# Nanobody mutations against a Burkholderiales gamma-glutamylcyclotransferase

The target, gamma-glutamylcyclotransferase from Burkholderiales: MFSSSTLRRGEANDINRLQPAPRYLGQARIGGVLYDLGPYPGLVLGGAEPVLGEVYAIAPELERQLDVIEEVAPVPSGEYARRHVELVLDGRPLRCLVYEIDPARVRGRPRITTGDWLQRR

The starting nanobody, numbered sequentially along the chain: QVKLQQSGGGLVQPGGSLRLSCAASESISKFLIVGWYRQAPGNQRELVATINLVGRTDYADSVKGRFTISRDNAKNTVYLQMNNLEPGDTAVYYCNLKRLRRRFGETDYWGQGTQVTVSS

Predicted starting complex, target first:
């Protein structure tokens, strides 16, 4: 699972506070645009711009909890969708779960030009 | 607007048992963590027990082996079975349902409280 958002270490919804605990694998960059929605970012995939995130190995039970946090389950809100991206971490190719915001929800919102939620200033 | 209705509680002798219930007005399957807290006079509210969406439990050391939390998603109800009660368990008990969402962060829903009194 790839997180560029408030699920990152030390953030409001830090994934490490959940059970069963994830295993941190490292940082990676993927192609996309990160938008500033105020208290949280939104990721739109695609393009050449890098977005920095944290990569975690997660158990299926934790994946189910993340789907609830992202409002993809039990009843989808329509704001986020489950996607999979391919990325390279420490020379290893990985296929990672990521939650993409509906592009309509970021209309008129500022871009985080650093590609890093933690450096959004 | 989630409403929580607590039931159970009351006066019991040391060594006795009580079962607390907390019925929610909406499905509890969307709450990542549900739990019970208690507050004795003059003290801060303290955690007693939690159970998460996938059934993992956590208990305060003072109640381990005596209390059991459970959730019944079909009945939208959370339970606390309290056995071998001690005078130190005397408190107002509150159920808590915790929802975590990316957009709104953490939201807590609290029951109205129920008095548990353990005395000879």

All structures and binding effects described here are predicted by computation rather than measured in the laboratory.

## Trial 1: R99K + R101N

Two arginines in the binder's CDR3 change together, Arg99 to lysine and Arg101 to asparagine. Arg101 rests against the target's Glu71, which Arg99 only grazes. The pair is computed to be unfavorable, and the starting design remains the template, the best design so far. The mutant has no reliable pose, so we can neither read its contacts nor divide the blame.

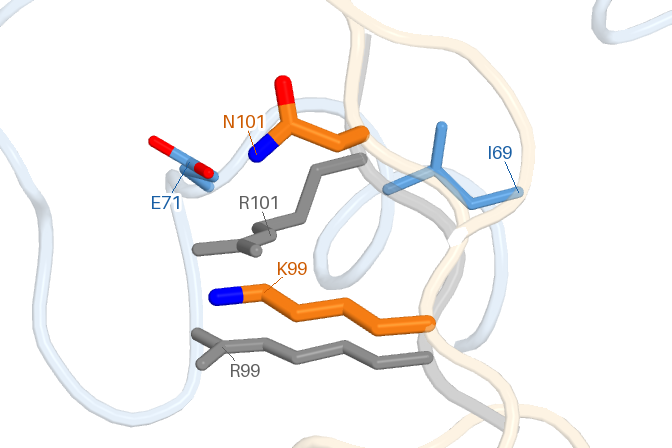
R99K + R101N near the target's Ile69 and Glu71, with old side chains gray, new ones orange and target residues blue. Here and below, any dashes link polar atoms that lie close in one sampled model; some don't hold up in repeat predictions, and the text doesn't count them.

## Trial 2: R101T

Binder Arg101, the neighbor of the target's Glu71, now changes alone, to a small, branched threonine. Predicted binding is stronger, and this becomes the template. Thr101 keeps the Glu71 contact, while binder Arg103 gains a salt bridge to Glu71 and a contact with target Glu79. Shortening residue 101 may give Arg103 better access to these acids, though the benefit could depend on the surrounding loop.

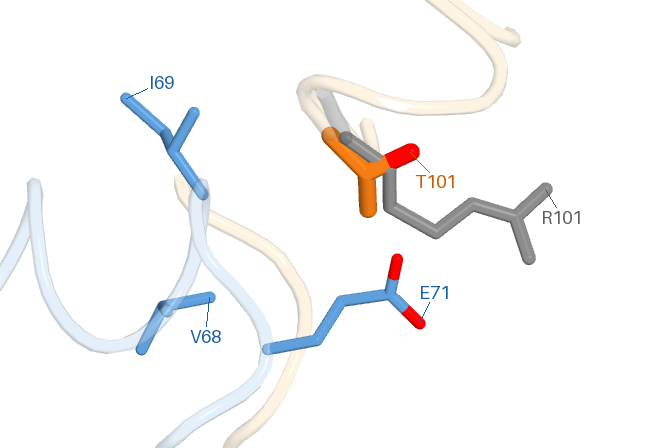
R101T beside the target's Val68, Ile69 and Glu71.

## Trial 3: L100Y

Leu100 of CDR3, which lies against the target's Ile69, becomes tyrosine. The calculation disfavors the mutation. Tyr100 only brushes Val68 and Ile69, and a new salt bridge from binder Arg99 to target Glu71 does not make up for it. The likely cost is looser hydrophobic contact with Ile69.

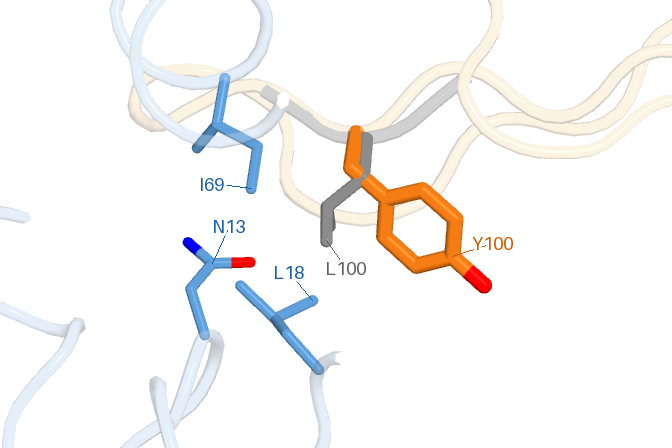
L100Y with the target's Asn13, Leu18 and Ile69.

## Trial 4: L100Q

The same leucine over target Ile69 is replaced by glutamine, similar in bulk but polar. Predicted binding is essentially unchanged, so Leu100 stays. Gln100 holds on to Ile69 and hydrogen-bonds to the target's Asn13, and the Arg99–Glu71 bridge appears again. The site seems to accept a polar tip provided the side chain still covers Ile69.

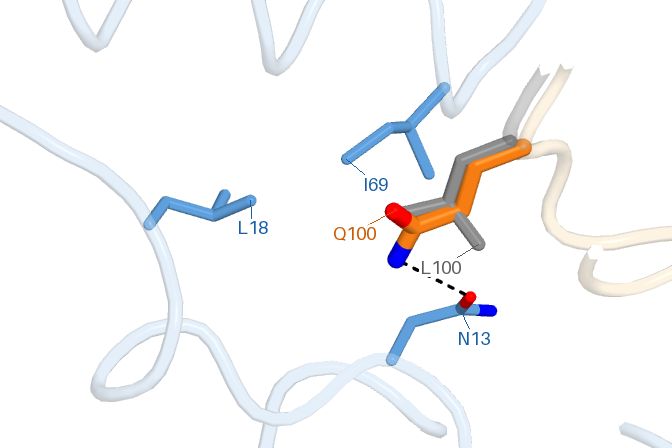
L100Q with the target's Asn13, Leu18 and Ile69.

## Trial 5: S29E

In CDR1, Ser29 makes only glancing contact with the target's Val68 and Pro74, and here it becomes glutamate. This is predicted to stabilize the complex and is carried forward. Glu29 settles against Pro74, and binder Arg99 forms its salt bridge with target Glu71. The longer reach probably helps, since proline offers a surface for the methylenes but no partner for the charge.

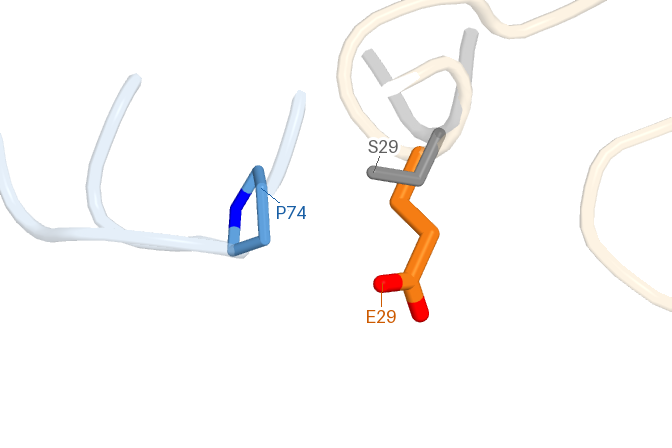
S29E next to the target's Pro74.

## Trial 6: R102P

Proline replaces Arg102, a well-connected CDR3 residue. The arginine hydrogen-bonds to the target's Ser5, forms a salt bridge with Glu70, lies against Tyr40 and Tyr80, and shares a main-chain hydrogen bond with Ile69. Predicted binding is weaker, and the template stands.

Pro102 still touches Tyr40, Glu70 and Tyr80, but makes none of the polar bonds, having neither a polar side chain nor a backbone NH. Binder Arg103 also loses its Glu71 bridge and Glu79 contact. These losses presumably outweigh the new contacts of binder Leu100 and Thr101 with target Asn13.

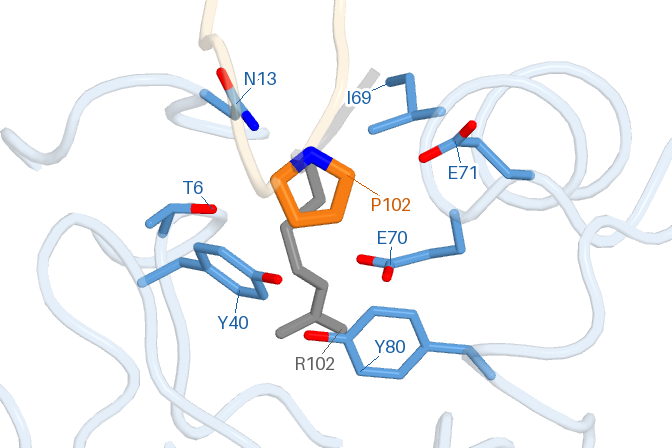
R102P among the target's Tyr40, Ile69, Glu70 and Tyr80.

## Trial 7: R56F

Arg56 in CDR2 has no persistent contact with the target in the current template, and it is mutated to phenylalanine. The mutation is favored by the calculation and joins the template. The ring lies on the target's Gln19 and Pro20, and binder Asn52 gains a hydrogen bond to the Gln19 backbone. Aromatic rings pair well with proline, and this foothold apparently outweighs two lost interactions, binder Leu53 with target Val68 and binder Arg102 with target Ser5.

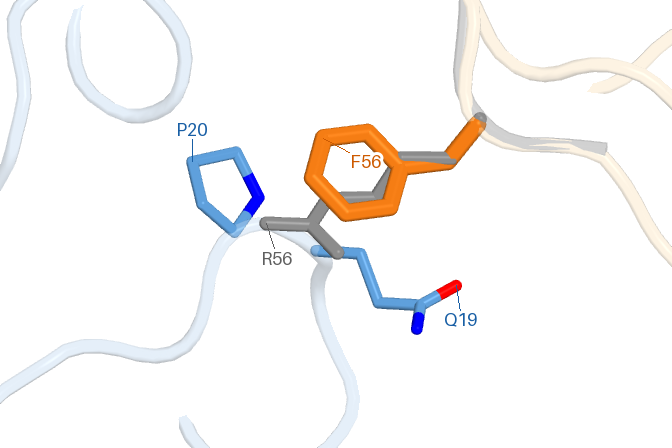
R56F at the target's Gln19 and Pro20, with the old binder laid onto the new pose.

## Trial 8: R103Y

Tyrosine takes the place of CDR3's Arg103, which leans on the target's Tyr40 and forms salt bridges with Glu71 and Glu79. The change is predicted to destabilize the complex, so the arginine stays. Tyr103 keeps the Tyr40 contact and hydrogen-bonds to Glu79, but both salt bridges are gone. A neutral hydroxyl is probably a poor substitute for a positive charge between two carboxylates.

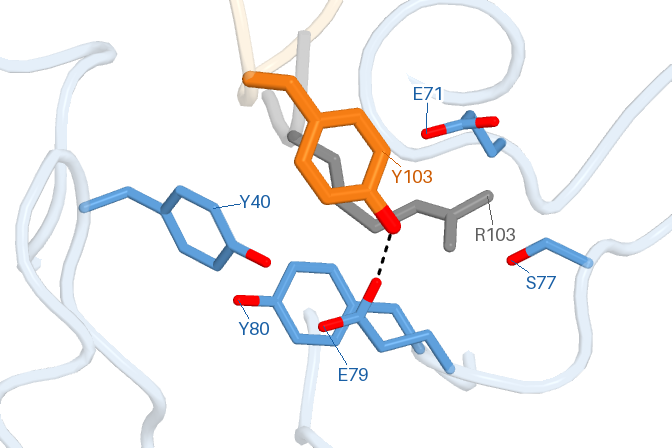
R103Y with the target's Tyr40, Glu71 and Glu79.

## Trial 9: K30Y

Lys30 of CDR1, in contact with the target's Pro74, becomes tyrosine. The calculation finds little difference, and Lys30 is retained. Tyr30 also sits against Pro74, while the bridge from binder Arg99 to target Glu71 disappears. The ring seems to replace the lysine's contact without adding a net benefit.

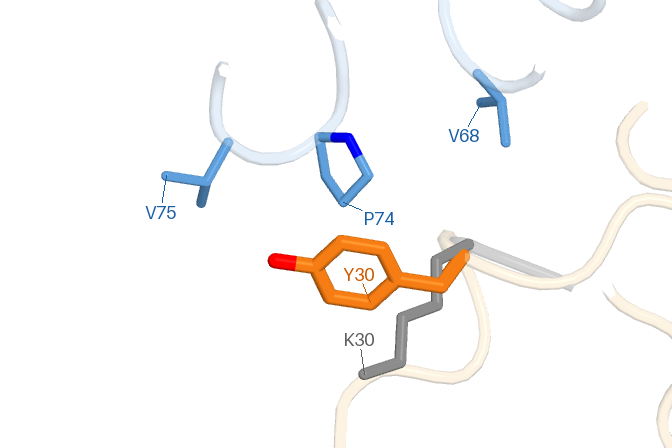
K30Y near the target's Val68, Pro74 and Val75.

## Trial 10: R102Q + R103F

Binder Arg102 becomes glutamine and Arg103 phenylalanine. At this stage Arg102 contacts the target's Tyr40 and Tyr80, pairs with Glu70, and hydrogen-bonds to the backbones of Pro41 and Ile69. Arg103 touches Tyr40 and bridges Glu71 and Glu79. The combination is computed to be strongly unfavorable and is dropped.

Gln102 stays against both tyrosines and hydrogen-bonds to Glu70, but the bonds to Pro41 and Ile69 are lost. Phe103 retains only Tyr40. Removing both charges from a loop facing three glutamates is the likely problem, although this trial cannot apportion the damage.

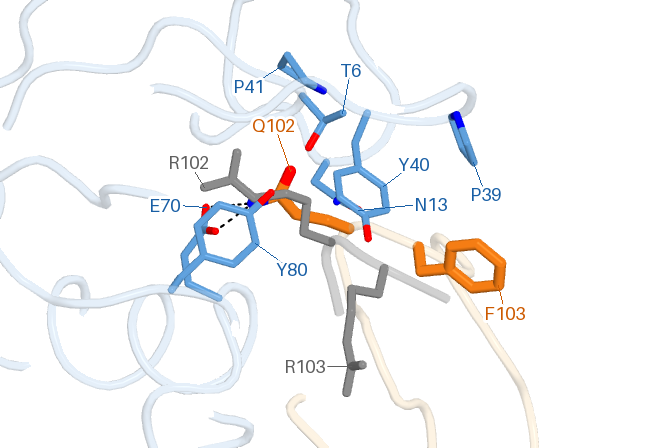
R102Q + R103F among the target's Tyr40, Pro41, Glu70 and Tyr80.

## Trial 11: T101Y

Binder Thr101, against the target's Glu71, is enlarged to tyrosine. Predicted binding is weaker, leaving Thr101 in the template. Tyr101 still meets Glu71, and the main chain at binder positions 101 and 102 gains hydrogen bonds to target Asn13. However, Arg103 loses its hold on target Glu79, salt bridge included. The rigid ring may shift the loop enough to spoil that pairing.

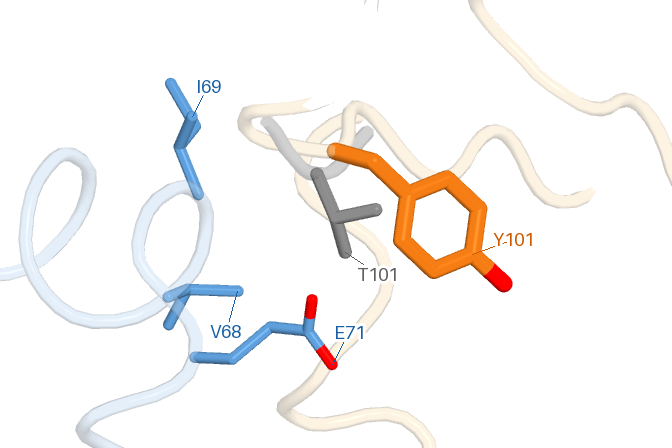
T101Y beside the target's Val68, Ile69 and Glu71.

## Trial 12: L100G

Glycine removes the side chain of binder Leu100, which here contacts both Asn13 and Ile69 of the target. This is computed to be unfavorable, and the leucine is kept. Gly100 hardly reaches either residue, although binder Arg102 recovers its hydrogen bond to target Ser5. As with tyrosine, poor coverage of Ile69 is the probable cause, and glycine may also loosen the loop.

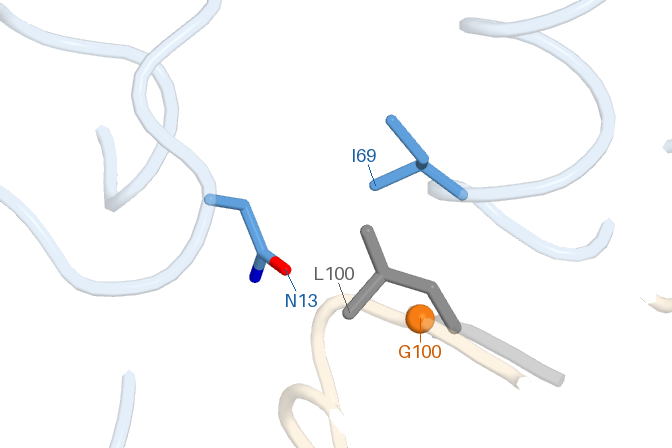
L100G opposite the target's Asn13 and Ile69.

## Trial 13: L100I + T101R

Binder Leu100, on the target's Asn13 and Ile69, becomes isoleucine, while Thr101, on Glu71, reverts to arginine. Predicted binding stays about the same, and the template is unchanged. Ile100 keeps Ile69 but not Asn13, Arg101 touches Glu71, and binder Arg102 bonds to target Ser5 again. Either the two mutations offset one another or threonine's earlier advantage matters less in this background.

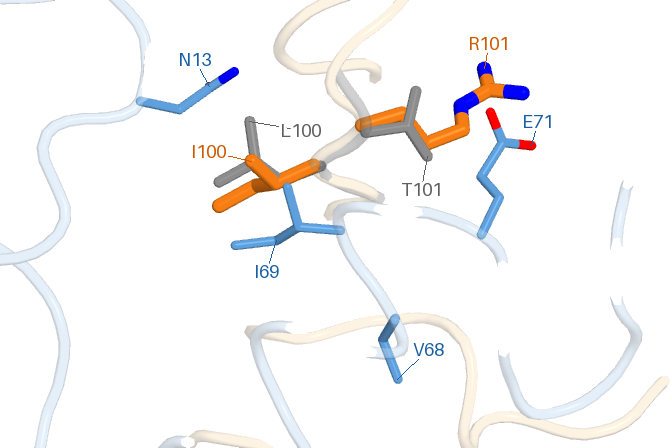
L100I + T101R with the target's Asn13, Val68, Ile69 and Glu71.

## Trial 14: F56Y + R102Q

Binder Phe56, on the target's Gln19 and Pro20, gains a hydroxyl. Alongside it, glutamine replaces Arg102, with its Glu70 salt bridge, its contacts with Tyr40 and Tyr80, and its bonds to the Pro41 and Ile69 backbones. The calculation favors the pair, and both enter the template.

Tyr56 makes the same contacts as phenylalanine. Gln102 hydrogen-bonds to the target's Ser5, Thr6 and Glu70, keeping both tyrosine contacts and the main-chain bond with Ile69. That network is a plausible source of the gain, but neither mutation is tested alone. Position 102 evidently can do without a charge, which points suspicion in trial 10 toward R103F or the loss of both arginines at once.

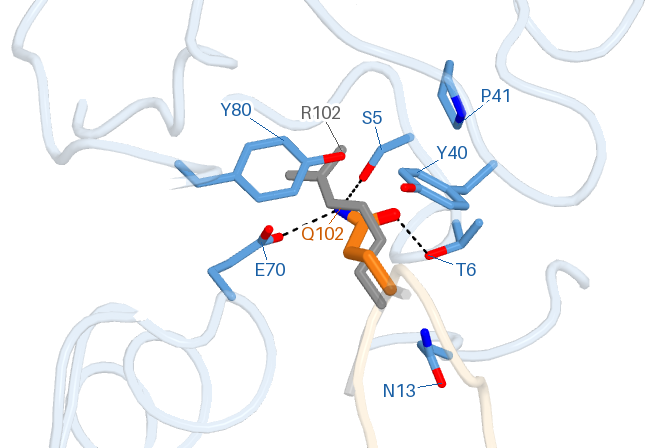
R102Q among the target's Ser5, Thr6, Tyr40, Glu70 and Tyr80.

## Trial 15: L32I + L100F

Leu32 in CDR1 lies on the target's helical residues Gln65, Val68 and Ile69, and Leu100 in CDR3 also meets Ile69. They become isoleucine and phenylalanine, respectively. Together they are predicted to stabilize the complex, and both are adopted.

Each keeps its predecessor's partners. Binder Val54 gains a contact with target Gln65, and Gln102 moves snugly against Thr6 while giving up its main-chain bond with Ile69. A better hydrophobic fit is plausible, though neither mutation can be credited alone. Phe100 maintains the Ile69 contact that Tyr100 largely lost, so ring size alone is unlikely to explain trial 3.

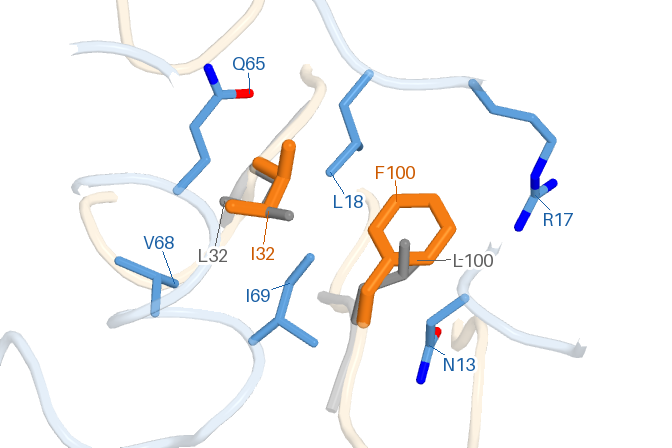
L32I + L100F around the target's Gln65, Val68 and Ile69.

## Trial 16: K30Q

Binder Lys30, which now only skims the target's Val68 and Pro74, becomes glutamine. Predicted binding is much weaker, and the lysine stays. Gln30 rests on Pro74, binder Gln102 trades its close fit against Thr6 for the Ile69 main-chain bond, and Arg103 gains interactions with Glu71 and Glu79. These contacts do not explain so large a drop. Nor does lost charge alone, since neutral tyrosine was tolerated here in an earlier template.

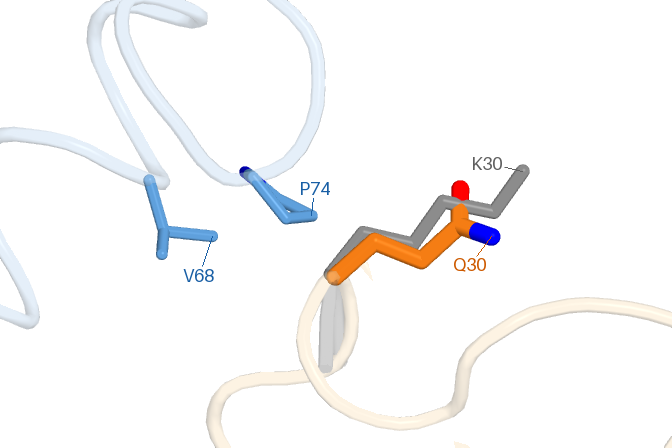
K30Q near the target's Val68 and Pro74.

## The best design

The template from trial 15 is the best overall, carrying S29E + L32I + R56Y + L100F + R101T + R102Q. Its predicted binding is much stronger than that of the starting nanobody, and its interface is modelled with confidence.

Its sequence: QVKLQQSGGGLVQPGGSLRLSCAASESIEKFIIVGWYRQAPGNQRELVATINLVGYTDYADSVKGRFTISRDNAKNTVYLQMNNLEPGDTAVYYCNLKRFTQRFGETDYWGQGTQVTVSS

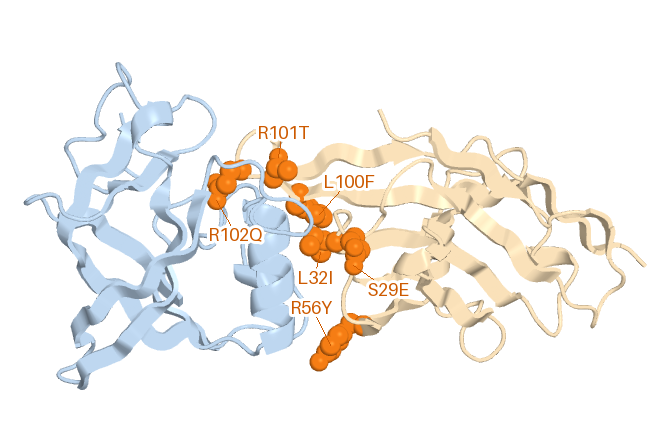
The whole final complex, with the target pale blue, the binder pale orange and side chains that differ from the start as orange spheres.

## What this target wants from a binder

The predictions favor hydrophobic cover for the target's helical surface from Glu61 to Ile69, supplied by binder Ile32, Leu53, Val54 and Phe100. Position 100 needs a side chain that stays against Ile69. On the flanks, they favor an aromatic ring at binder position 56 over target Gln19 and Pro20, and glutamate rather than serine at 29, reaching Pro74.

In CDR3, the target's acidic patch calls for polar partners. Arg103 pairs with Glu79 and leans on Tyr40, despite the target's like-charged Arg105 nearby, while Arg99 pairs with Glu71. Threonine suits position 101. Position 102 wants hydrogen-bonding groups that fit beside Tyr40 and Tyr80 and engage Glu70, with glutamine also reaching Ser5 and Thr6.

The calculations argue against glycine or tyrosine at 100, tyrosine at 101, proline at 102, an aromatic in place of Arg103, and the R99K + R101N pair. They also strongly disfavor glutamine at 30, a reminder that a residue with few visible contacts is not necessarily free to change.